# Fitting a minibinder to mannose-1-phosphate guanylyltransferase 1

The starting design is a 92-residue minibinder that sits against bacterial mannose-1-phosphate guanylyltransferase 1, with its third strand paired to a target strand and its second helix lying across the neighboring sheet. The structures here are computed, so every effect on binding is a prediction rather than a measurement.

Target sequence: MREPVQRVAKPWGHELLIAHTESYVGKILVIEPGEALSLQLHRVKDETFHVVRGEIELVVEEEGVLVAQPLRPGESYRVPAGTRHRMIAGPEGCELFEVSTPHLEDVVRLEDRYGRS

Starting binder: RLSLAEQVREMRRAIRRRVRGLGATDLTLRLDERKLTARLSFRAGGRSEPMIIRLQRDLDDRQSYRRRKLAVANAVLNVRYVAALARADAAR

Predicted complex (target, then binder):
Amino acid sequence: MREPVQRVAKPWGHELLIAHTESYVGKILVIEPGEALSLQLHRVKDETFHVVRGEIELVVEEEGVLVAQPLRPGESYRVPAGTRHRMIAGPEGCELFEVSTPHLEDVVRLEDRYGRS
Amino acid sequence: RLSLAEQVREMRRAIRRRVRGLGATDLTLRLDERKLTARLSFRAGGRSEPMIIRLQRDLDDRQSYRRRKLAVANAVLNVRYVAALARADAAR
């Protein structure tokens, strides 16, 4: 079955919703150079990011402490539910693949540099 | 080429400069060469939220500079986050 791709505009770039079933969601995140996602967590959503192009600085909560680290093309990082995280794209922007449980609207923004919360 | 200690000192200065006026105090950035990390610590109101920055040894100068800028940007955002929580606490 062909699956329509939905483009969702964001202040940092855009998302392509490429798969949405009752079991999983797949997205591509296109983040413009130097832009950042909000510091956020998900109450029940469990997700994995995979870097397709560019580099990011990923902040993720590990054992209660925020840890900042780079992710490069070909690398993945799993973010379980309840885990605070944020990403900043490097100077060439980035493209990430995201796979997750099907909780599309499950976002708690803790800090938002774009004023959305 | 900057040593890890020099890189951490540069990042600490940049973070301190960019967070002035946010209500953060006692800000430190401490290198652990064995773990290849720098630990950011500070206080804002009654809150403290440390952050660990993973470092890399074998970057060329341009890569090293770019990564330090991103790490500083993330650290500044973390200080803003904790300061905002502290302001919310005070408003209750």

Along the strand, binder I52 and R54 form backbone hydrogen bonds with target L66 and A68. In the preceding loop, binder E49 makes a salt bridge with target R84. The helix's footprint runs from binder R66 and R67, near the target's loops, to binder Y81, which rests against target L39, L110 and E111.

Each variant makes a replacement in the baseline, meaning the best design so far.

## The helix and strand around target L66

What does N78→Y do in the binder's second helix?

Prediction: Affinity is expected to be far lower. The asparagine only grazes target L66 and R86, and with tyrosine the binder cannot be placed reliably on the target. The large ring may be hard to accommodate, but there is no trustworthy structure to confirm that.

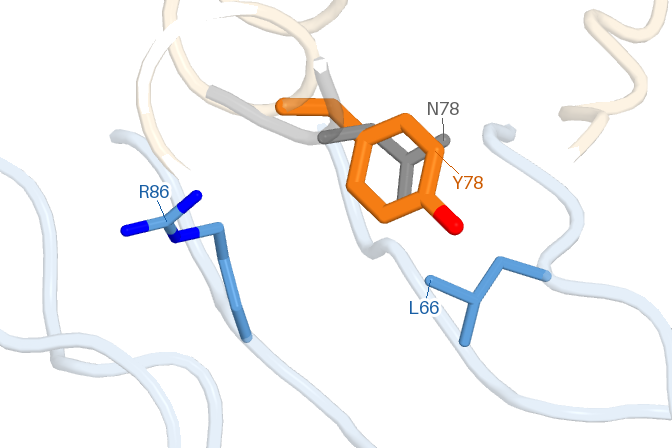
N78→Y beside target L66 and R86, with the old side chain in gray, the new one in orange and target residues in blue. Here and below, any dashes link polar atoms that lie close in one sampled model; the text goes by what most predictions agree on, which may be fewer bonds.

How does M51→L fare in the binder's third strand?

Prediction: It outperforms the starting design in silico and becomes the baseline. Both side chains lie against target V59 and L66, while leucine trades a contact with target A68 for one with V67. Leucine is branched and less flexible than methionine, so it may settle into this hydrophobic patch at a smaller cost in lost motion.

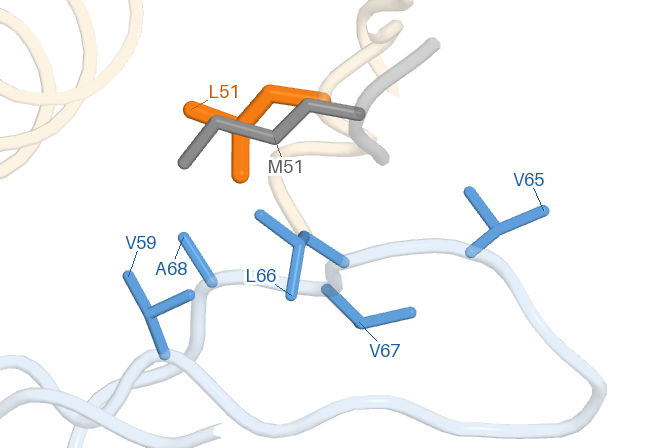
M51→L among target V59, L66, V67 and A68.

## The loop leading into the strand

What happens with E49→D, a shorter acid in the binder's loop?

Prediction: Modeled affinity is about the same, and the baseline keeps glutamate. Aspartate gives up a contact that glutamate makes with target L66 but preserves the salt bridge to target R84. The charge pair seems to tolerate either length.

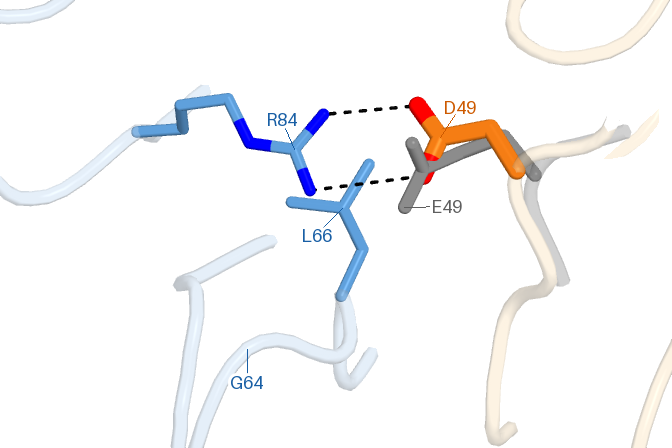
E49→D with target G64, L66 and R84.

And P50→I, one step along the loop?

Prediction: This replacement is expected to hurt badly. Proline merely brushes target V65 and L66, and isoleucine also makes little contact. Its neighbors change, however: binder E49 loses its salt bridge to target R84, and binder I52 loses contact with target V65. Proline restricts the backbone, so it plausibly holds the loop in a shape that positions those residues.

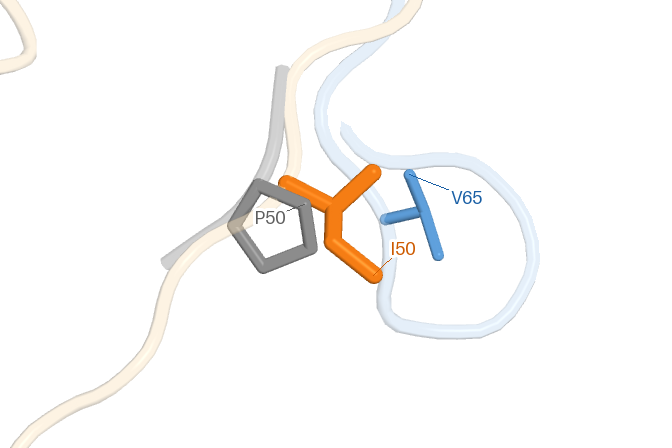
P50→I next to target V65.

## The two helices

Does Q7→T in the binder's first helix make a difference?

Prediction: Computed affinity hardly moves, so glutamine stays. Neither residue has a lasting contact with the target, which fits a neutral exchange of polar side chains away from the interface.

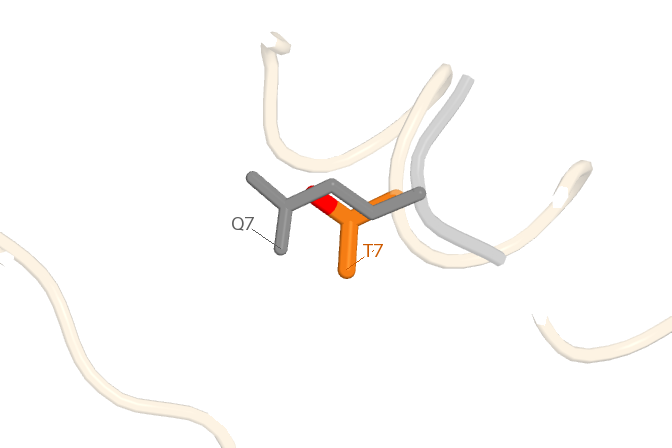
Q7→T, with no target residue close enough to be drawn.

What about L70→V in the second helix?

Prediction: The variant matches the baseline in silico and is not kept. Leucine touches target E57 and G90, whereas the shorter valine touches target E57 and I88. Binder N74 also stops resting against target E57. The packing appears to rearrange without a net gain.

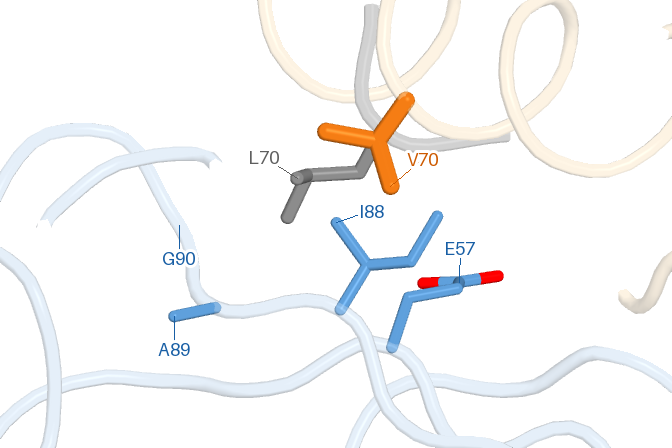
L70→V near target E57, I88 and G90.

## Around target R84 and R86

What follows from E49→Q, which turns the loop's acid into an amide?

Prediction: Expected affinity is far lower. Glutamine still lies against target L66 and forms a hydrogen bond with target R84, but a neutral side chain cannot make the salt bridge. Aspartate changes the length and is tolerated, while glutamine keeps the length and is not. Together they point to negative charge as the important feature.

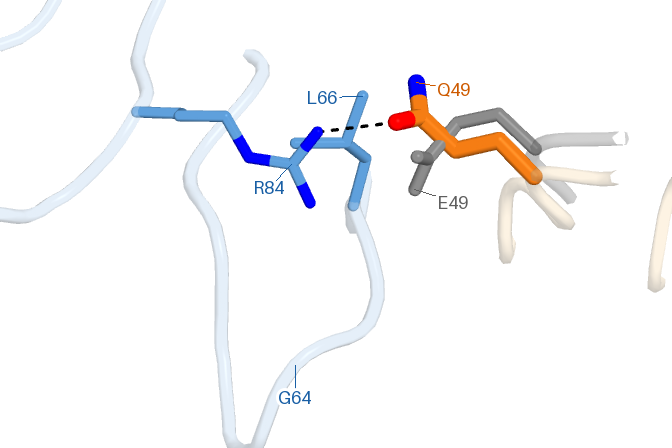
E49→Q alongside target G64, L66 and R84.

How does the second helix respond to N78→H?

Prediction: Histidine is expected to help, and it joins L51 in the baseline. Like asparagine, it only skims target L66 and R86. Elsewhere, binder Q56 gains a contact with target P70, and binder L70 loses one with target E57. The binder may sit a little differently, but these contacts do not clearly explain the gain.

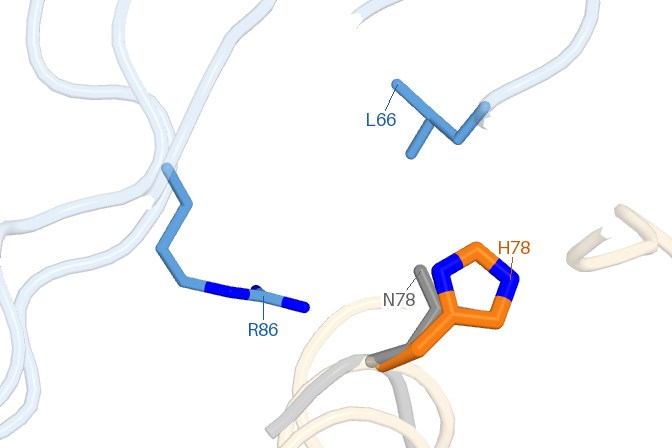
N78→H beside target L66 and R86.

## The helix over target E57

What comes of R67→K, exchanging one basic residue in the second helix for another?

Prediction: There is no appreciable change in modeled affinity, and arginine remains. In this baseline, binder R67 forms a salt bridge with target E57 and leans on target P70. Lysine does both too, suggesting that either long, positively charged side chain can fill the role.

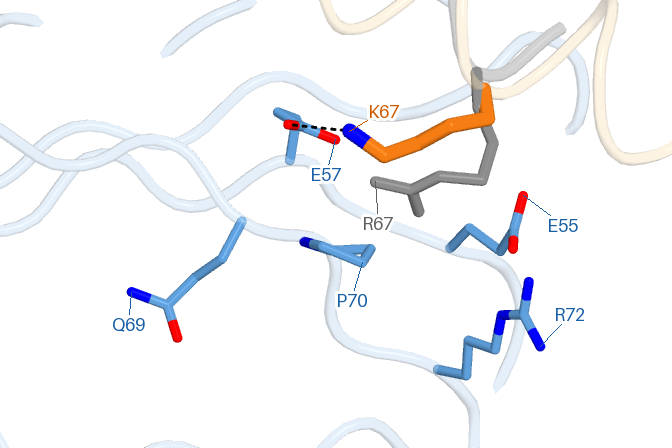
R67→K with target E55, E57, P70 and R72.

Does A71→N, a turn farther along, change the picture?

Prediction: It performs about like the baseline in silico, so alanine stays. Both residues make only glancing contact with target E57, so the added amide finds no steady partner. Binder Q56 loses a hydrogen bond to target R72, apparently at little cost.

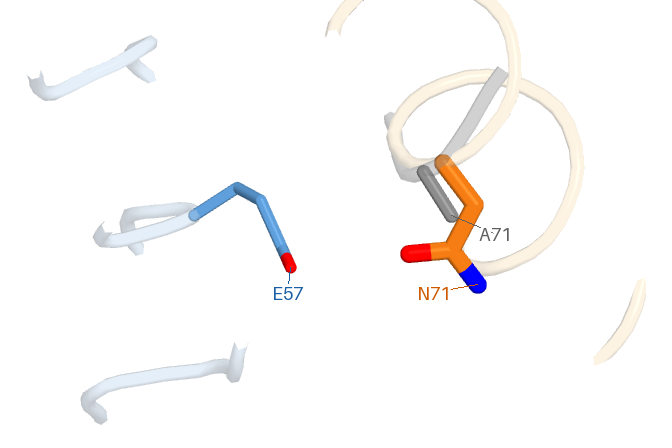
A71→N near target E57.

What if L70→S puts a small polar residue on this helix?

Prediction: The expected effect is neutral, and leucine is retained. Here leucine contacts target G90, while serine contacts target E57 instead. With both valine and serine tolerated, this position does not seem to depend on hydrophobic bulk.

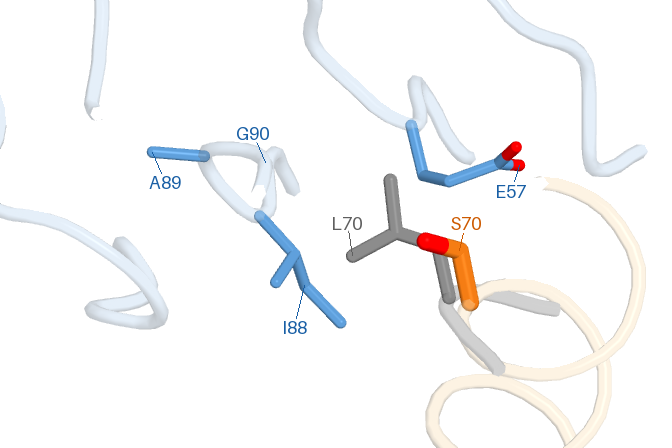
L70→S among target E57, I88 and G90.

## From the helix across to the strand and loop

How does H78→K play out in the second helix?

Prediction: It underperforms by a wide margin in silico. In place of histidine's faint contacts with target L66 and R86, lysine reaches target E111 and forms a salt bridge. Meanwhile, binder Y81 loses both its contact with target L39 and its hydrogen bond to target R84, and binder E49 ends up near the similarly charged target E111. The new charge pair probably comes at the expense of a better arrangement around it.

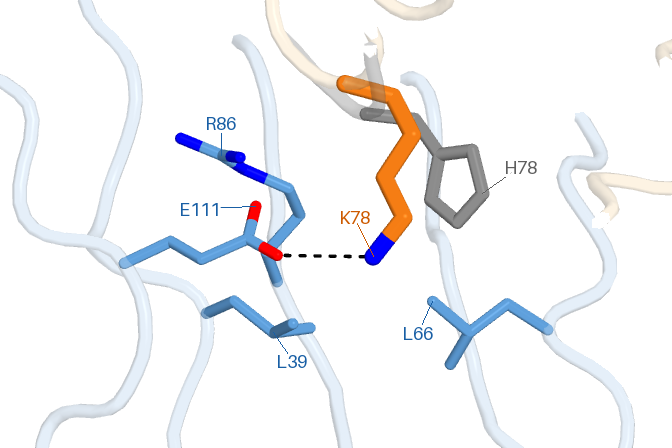
H78→K with target L39, L66, R86 and E111.

What is the effect of I52→D in the binder's third strand?

Prediction: Computed affinity is lower. The backbone hydrogen bonds to target L66 and A68 survive, and aspartate touches target V65 as well as V67, isoleucine's partner. Binder R54 loses its contact with target V67, while binder L70 gains one with target I88. A likely cost is placing a charge against two valines, which cannot replace the water it gives up.

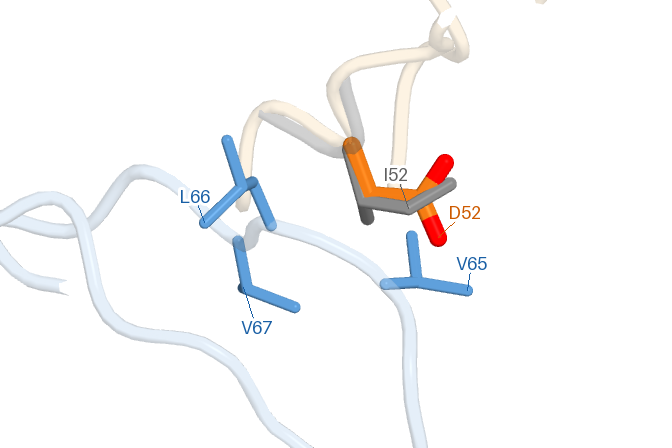
I52→D against target V65, L66 and V67.

Where does P50→L in the loop leave the design?

Prediction: Modeled affinity falls far below the baseline's. Leucine rests on target V65, which proline only brushes. Binder L51 gains contact with target V59, and binder H78 gains a hydrogen bond to target R86. However, target R84 loses both its salt bridge with binder E49 and its hydrogen bond with binder Y81, and binder L77 comes away from target R86. Both proline replacements break the same salt bridge, strengthening the case that loop shape matters.

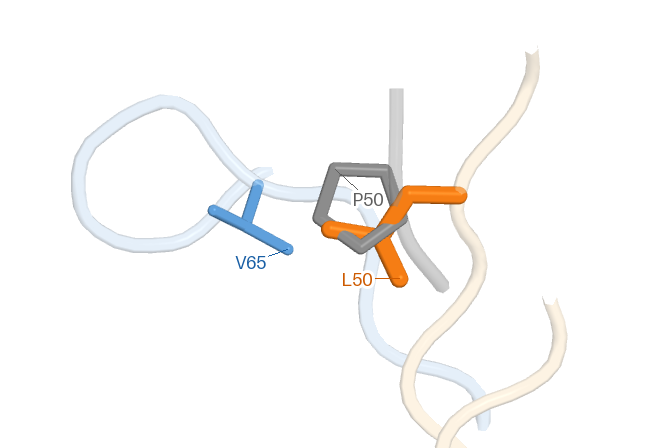
P50→L next to target V65.

## The middle of the helix and the paired strand

What does N74→A do in the second helix?

Prediction: Expected affinity is higher, and alanine enters the baseline. Asparagine sits against target E57, V59 and I88 and makes hydrogen bonds with target R86 and the backbone of E57. Alanine only lightly meets target E57, V59, A68 and I88. Binder L51 and L70 gain contacts with target V67 and E57 respectively, while binder Q56 loses its contact with target P70.

The contacts alone do not account for the improvement. Alanine favors helices more than asparagine does, and the amide's hydrogen bonds may not repay the cost of burying it beside hydrophobic residues.

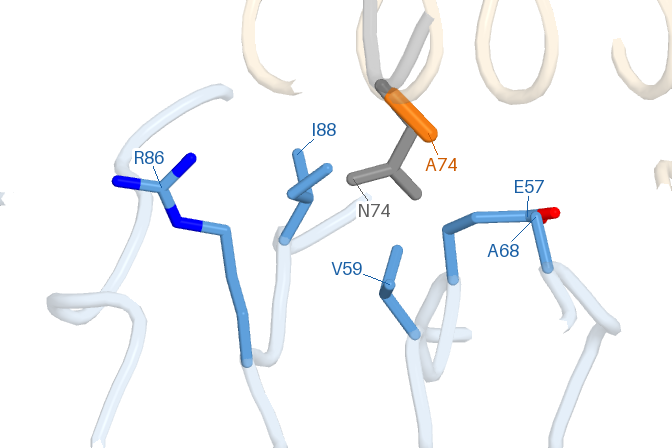
N74→A among target E57, V59, A68, R86 and I88.

How does R54→Q in the third strand compare?

Prediction: It is level with the baseline in silico, so arginine stays. Glutamine gives up the salt bridge to target E62 and the hydrogen bond to target Q69. It keeps the contacts with target V67 and Q69 and the backbone hydrogen bond with target A68. Strand pairing and packing appear to matter more here than charge.

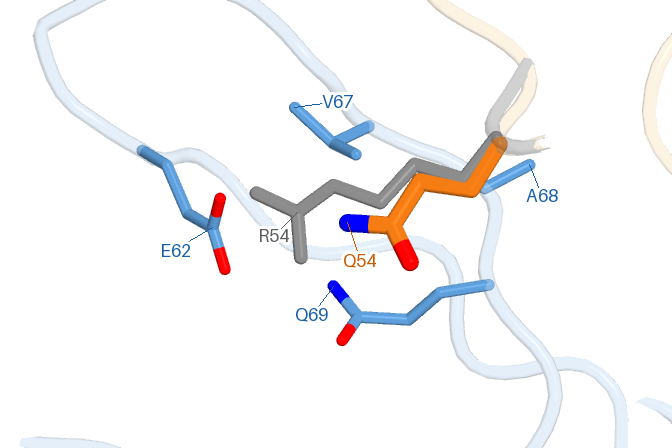
R54→Q with target E62, V67, A68 and Q69.

## The whole interface

The best design overall carries M51→L + N74→A + N78→H. Its predicted affinity is far higher than that of the starting design, and its interface is modeled with confidence.

Final binder: RLSLAEQVREMRRAIRRRVRGLGATDLTLRLDERKLTARLSFRAGGRSEPLIIRLQRDLDDRQSYRRRKLAVAAAVLHVRYVAALARADAAR

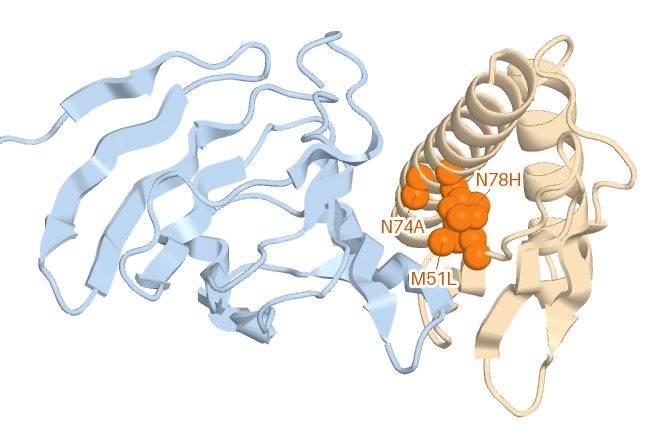
The final complex, with the target in pale blue, the binder in pale orange and the side chains of M51→L + N74→A + N78→H as orange spheres.

Against this target, the predictions favor a binder strand that pairs with the backbone of target L66 and A68 and covers the nearby hydrophobic side chains. Leucine is preferred to methionine at binder position 51, and isoleucine to aspartate at 52. In the preceding loop, they favor a negative charge at 49, facing target R84, followed by proline at 50.

On the binder's helix, they favor alanine at 74 and histidine at 78, although neither makes much direct contact. Binder L77 covers target R86 and I88, and binder Y81 lies against target L39, L110 and E111 while hydrogen bonding to target R84. Neither is varied, so their importance is inferred from the modeled contacts. Binder positions 54, 67, 70 and 71 tolerate the replacements tried.

The changes predicted to hurt are neutralizing the acid at binder position 49, exchanging P50 for a bulky aliphatic residue, putting aspartate at 52, and placing tyrosine or lysine at 78. Adding a polar contact is no guarantee of higher predicted affinity, and the models favor designs that keep the interactions around target R84 intact.